The target is the flagellar protein FlgN from Verrucomicrobiota.

Target sequence: MTEQPAQPNLEQLAGELRAHLDLCNNILATVQHEHQQLKGGDVKDLKTLFQHRNGTLEQLTVAQQKMFSHKAAWMQLTPAEREAHPEIADLIRKNLDLIMKIVLLDRENEKLLLQNKLVPSSHLPPAGRQNPSLVAQRYQANH

Starting minibinder: MSEERRRRRRRLRRIVREVLEEEGNEEEIAAVEANEDDEEGEPVEEFLGFPILMMVLKRRFSLL

All structures and binding effects described here are computed estimates that would need confirming by experiment.

The first trial is F50->M. Binder F50 lies against target L17, H20, M67, F68, N95, L96 and I99, and its backbone hydrogen-bonds to Q64. When introduced into this binder, the mutation is predicted to impair binding, so the starting design remains the incumbent, the best so far. Methionine keeps most of these neighbors and reaches I92, but loses L17 and F68. A flexible chain probably fills this broad pocket less well than a ring.

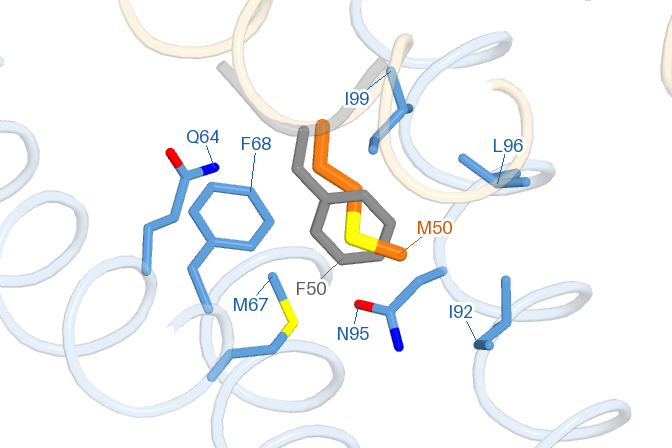
F50->M near target M67, F68, L96 and I99, with the old side chain in gray, the new one in orange and target residues in blue. Throughout, dashed lines are the polar contacts of just the one model drawn; some don't hold up in repeat predictions, and the text doesn't count them.

Trial 2, R11->I, replaces an arginine in the binder's first helix that rests on target M100. As a result, predicted affinity is lost. Isoleucine still touches M100, but binder L12 no longer does, and binder L57 lets go of target R53. The branched side chain may unsettle the packing around it.

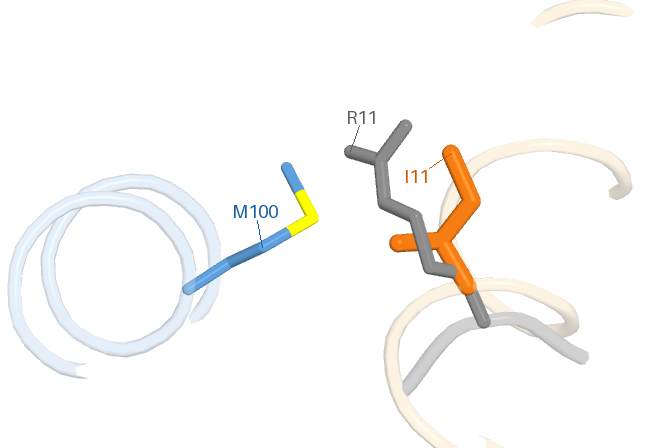
R11->I beside target M100.

Trial 3 is E18->Y, at a glutamate that forms a salt bridge with target R107. Once it is introduced, the modelled interaction weakens. Tyrosine lies against R107 but cannot offset its charge, and binder R59 now sits close to that same arginine. Trading an attraction for a possible repulsion likely explains the loss.

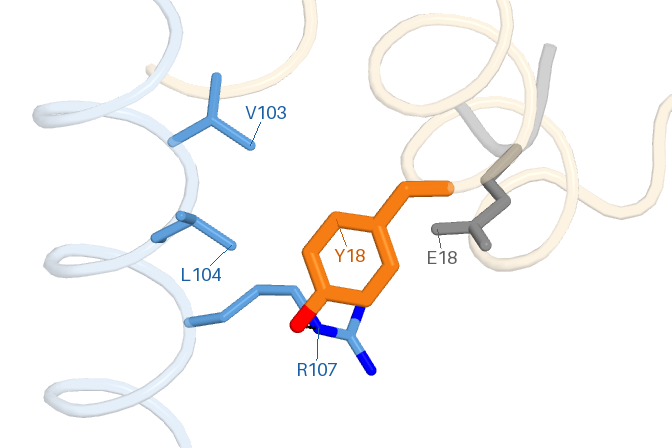
E18->Y with target V103, L104 and R107.

Trial 4, V56->M, lengthens a residue of the binder's third helix that touches target V103 and D106. In this binder, the mutation impairs predicted binding. Methionine adds a contact with I102, but the backbone hydrogen bond from binder L57 to target R53 disappears. The extra length may nudge the helix out of place, so added contacts need not mean a better fit.

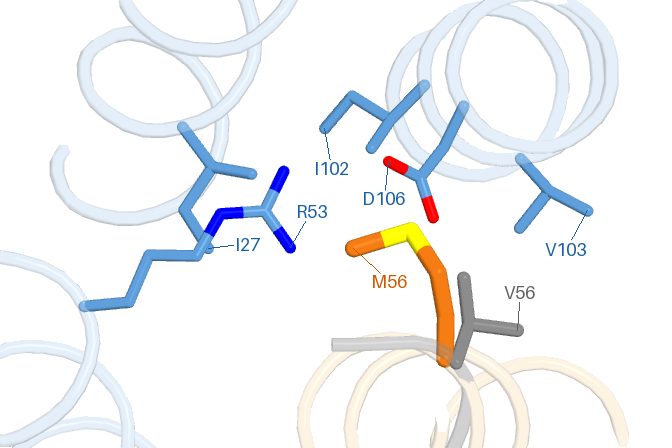
V56->M among target I102, V103 and D106.

Trial 5 combines E18->L + L53->F + L57->F. Binder E18 pairs with target R107, and binder L53 nestles against target L60, I99 and I102. Binder L57 meets target I27, R53 and L57. As a result of these mutations, much of the expected affinity is lost. No reliable bound arrangement emerges, so new contacts cannot be read. Crowding by the rings and removal of the charge are both plausible causes.

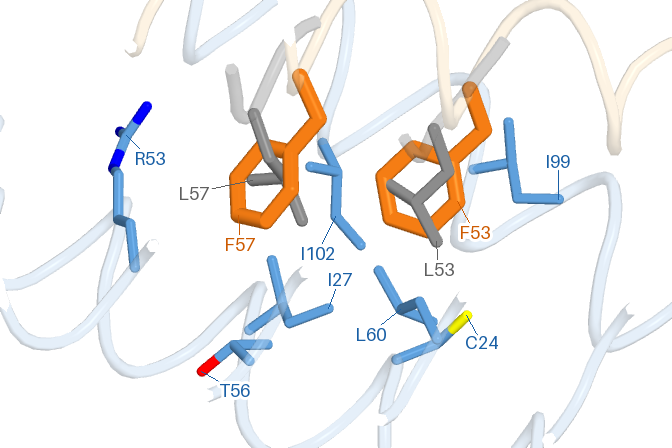
L53->F and L57->F near target I27, R53, L60, I99 and I102.

Trial 6 is F50->L + M54->K + L57->F. It alters the binder's ring near target F68, its methionine on target L57, L60 and T61, and its leucine near target I27. Once these are introduced, the predicted interaction weakens sharply. The binder cannot be placed with confidence. An underfilled pocket, a charge among leucines and added bulk could each contribute, and this trial cannot separate them.

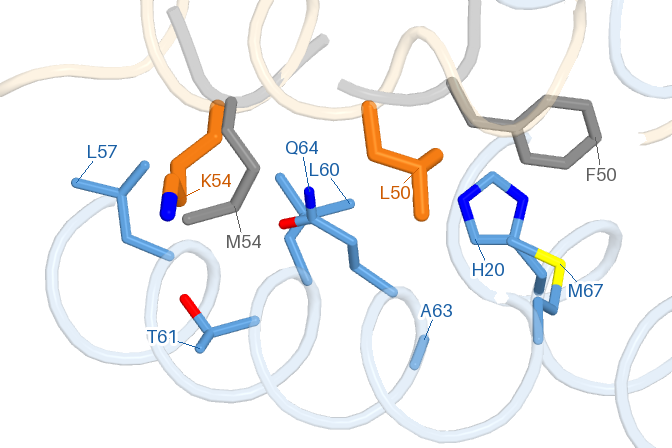
F50->L and M54->K near target H20, L57, L60, T61 and M67.

Trial 7 makes the single mutation L57->K, at the binder leucine lying against target I27, R53 and L57. When introduced, it is predicted to impair binding severely. Again the model finds no dependable pose. Lysine would bring a positive charge into a largely hydrophobic site beside target R53, which is probably costly on both counts.

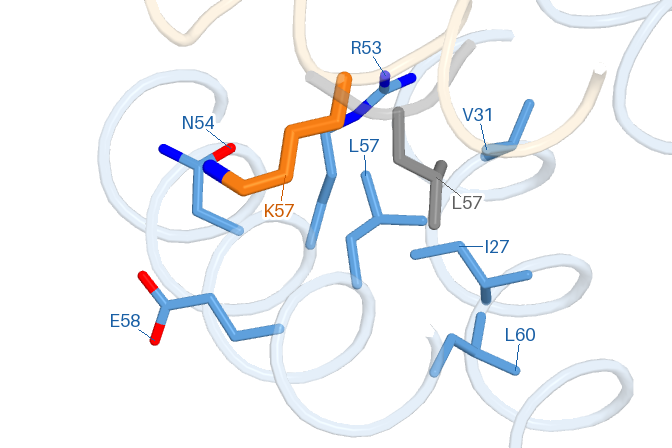
L57->K with target I27, V31, R53 and L57.

Trial 8, L64->W, enlarges the binder's last residue, which sits in a loop and touches target L46 and K47. As a result, computed affinity is lost. The variant's position on the target is uncertain, leaving no contacts to explain the decline, though tryptophan may simply be too large here.

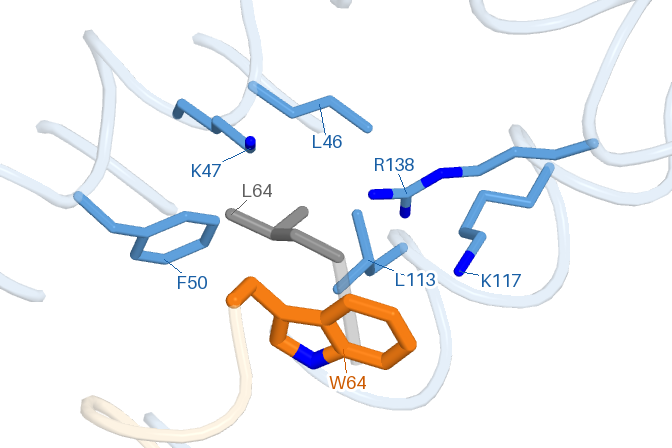
L64->W near target L46, K47 and F50, with the variant overlaid on the incumbent's pose.

Trial 9 joins E18->H + L53->I + L64->A. The original residues supply the salt bridge to target R107, the packing on target L60, I99 and I102, and the contact with target L46 and K47. Once the mutations are introduced, the modelled interaction weakens greatly. No trustworthy pose remains. The binder gives up a charge, reshapes one leucine and trims another, and any of these might matter.

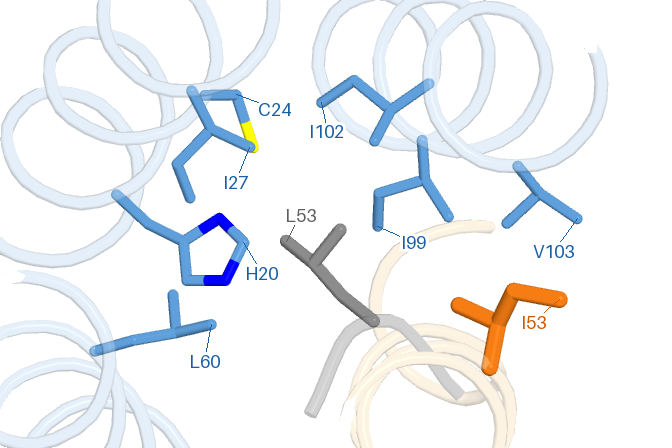
L53->I near target L60, I99 and I102, with the variant overlaid on the incumbent's pose.

Trial 10 is L12->Y, where the binder's leucine touches target L96 and M100. When introduced into this binder, it has essentially no effect on predicted binding, and it is not kept. Tyrosine preserves those contacts and hydrogen-bonds to target D97. Meanwhile binder R11 leaves target M100 and binder L63 leaves target L113 and K117, so gains and losses may cancel.

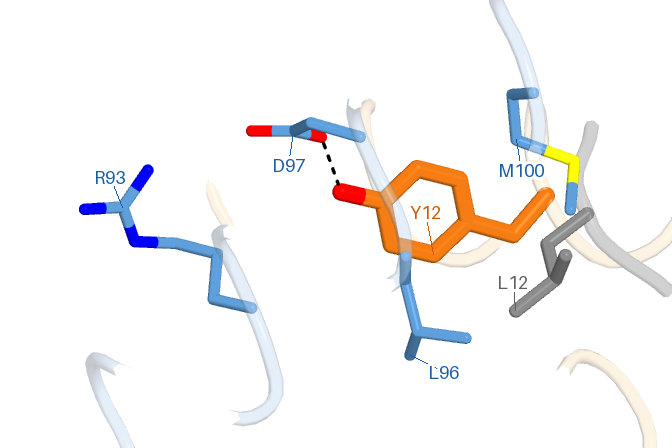
L12->Y with target R93, L96, D97 and M100.

Trial 11, F47->W, changes a binder ring that rests on target F68, K71 and W74. As a result, predicted affinity is gained, and this variant becomes the incumbent. Tryptophan retains those partners and extends to target M67 and M75, while binder E42 also comes to touch M75. This patch of aromatics and methionines seems to have room for a wider ring, which can cover more nonpolar surface.

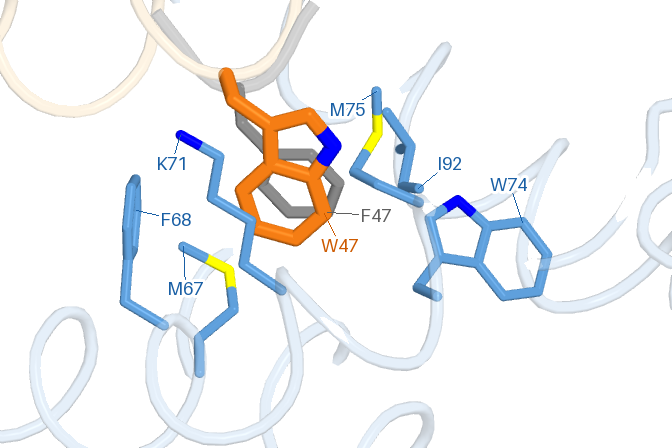
F47->W among target M67, F68, K71, W74 and M75.

Trial 12 tests L57->F alone on the new incumbent, whose leucine contacts target I27, R53 and L57. Once it is introduced, the computed interaction weakens, and the leucine stays. Phenylalanine keeps these neighbors and adds target T56, but binder F61 loses target F50 and binder L63 shifts from target L113 to L46. The ring may displace the end of the helix. Taken with the lysine result, this suggests a site that selects for both size and nonpolar character.

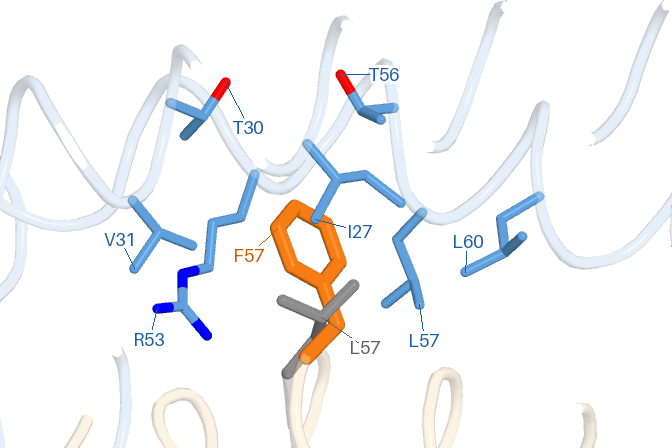
L57->F with target I27, R53, T56 and L57.

Trial 13 is F61->Q, at a binder phenylalanine lying on target F50, Q51 and N54. In this binder, the mutation is expected to leave binding about the same, and the incumbent stands. Glutamine gives up the ring's packing but hydrogen-bonds to N54. On this partly polar surface, the two kinds of contact appear to be of similar worth.

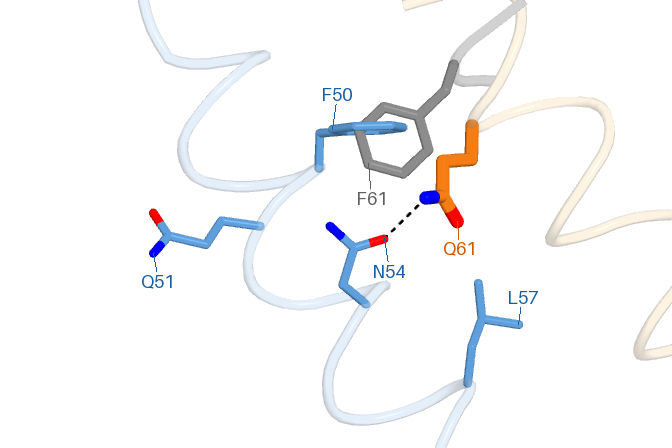
F61->Q beside target F50, Q51 and N54.

Trial 14 combines I15->L + P51->Q + M54->Q. Binder I15 touches target M100, V103 and L104, P51 only grazes target Q64 and F68, and M54 lies on target L57, L60 and T61. As a result of these mutations, modelled affinity is gained, and all three join W47 in the incumbent. L15 keeps M100 and V103, Q51 settles against F68, and Q54 stays on L60 while hydrogen-bonding to T61. The new bond may help, as may removing a proline from a helix, but no mutation can be credited individually.

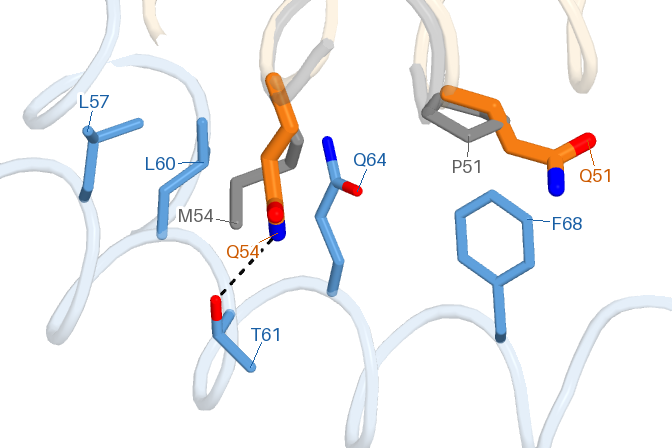
M54->Q and P51->Q with target L57, L60, T61, Q64 and F68.

Trial 15 is E40->D + P43->A + L53->M. Binder E40 has no lasting target contact, P43 brushes target M75 and R82, and L53 sits against target L60, I99 and I102. Once these are introduced, the predicted interaction weakens greatly, and the set is discarded. The binder shifts, with D40 on target P79 and A43 on R82. M53 leaves L60 and I102 for L96, M100 and V103, while keeping I99. Losing the leucine's fit could be what moves the binder, though that mutation is not tested alone.

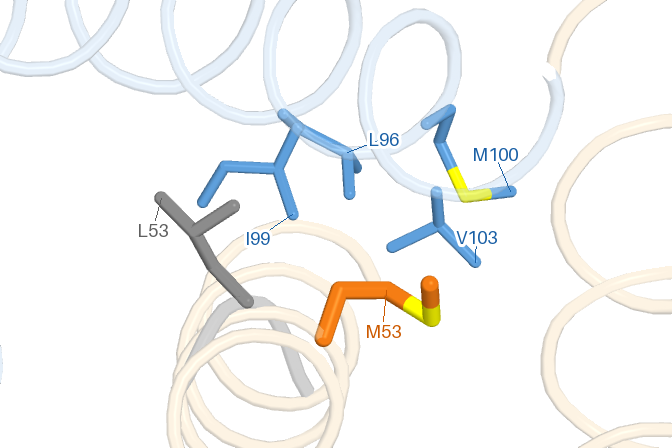
L53->M near target L96, I99, M100 and V103, with the previous binder overlaid on the new pose.

Trial 16 takes P43->A by itself, replacing the proline that lightly touches target M75 and R82. When introduced into this binder, it improves predicted binding and is kept. Alanine sits against M75, binder E42 leaves that residue, and binder E39 reaches target P79. Alanine favors helices and restores a backbone NH, which may let this stretch settle more comfortably. The previous trial's loss therefore probably involves E40->D, L53->M or their combination with the alanine.

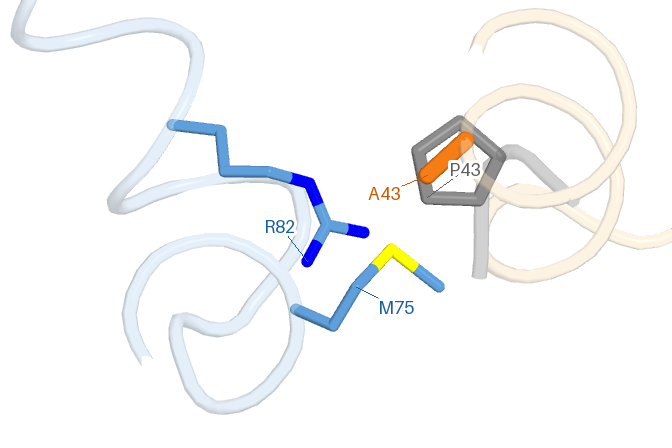
P43->A beside target M75 and R82.

This variant is the best design overall. It carries I15->L + P43->A + F47->W + P51->Q + M54->Q, has a confidently modelled interface, and is predicted to bind far better than the starting design.

Final minibinder: MSEERRRRRRRLRRLVREVLEEEGNEEEIAAVEANEDDEEGEAVEEWLGFQILQMVLKRRFSLL

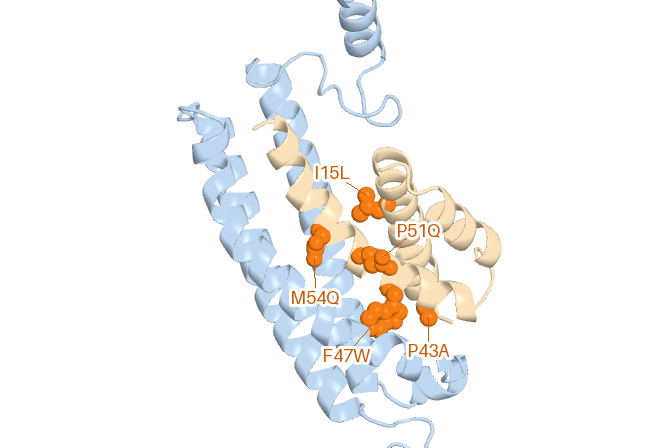
The whole final complex, with the target in pale blue, the binder in pale orange and the side chains that differ from the start as orange spheres.

On this target, the predictions favor a helix that lays well-fitted hydrophobic side chains along the target's own helices. Binder position 47 does best with tryptophan against target M67, F68, K71 and W74, and position 50 prefers phenylalanine to methionine in the pocket lined by target L17, F68, L96 and I99. Valine suits binder position 56, and leucine suits 57 and 64. Leucine is also the safest choice at 53, although its replacements appear only in combinations. From the binder's first helix, L12 and L15 cover the area around target M100.

Around this core, the models favor matched charges and helix-friendly residues. Binder E18 pairs with target R107, while the unmutated binder arginines R8, R59 and R60 meet target D97, D106 and E110. Alanine is preferred to proline at binder position 43, and glutamines at 51 and 54 are favored as a set with L15. Positions 12 and 61 tolerate a side chain that hydrogen-bonds, without a predicted gain. The changes to avoid are a positive charge at binder position 57, extra bulk at 56, 57 or 64, isoleucine in place of R11, and loss of the acid at 18.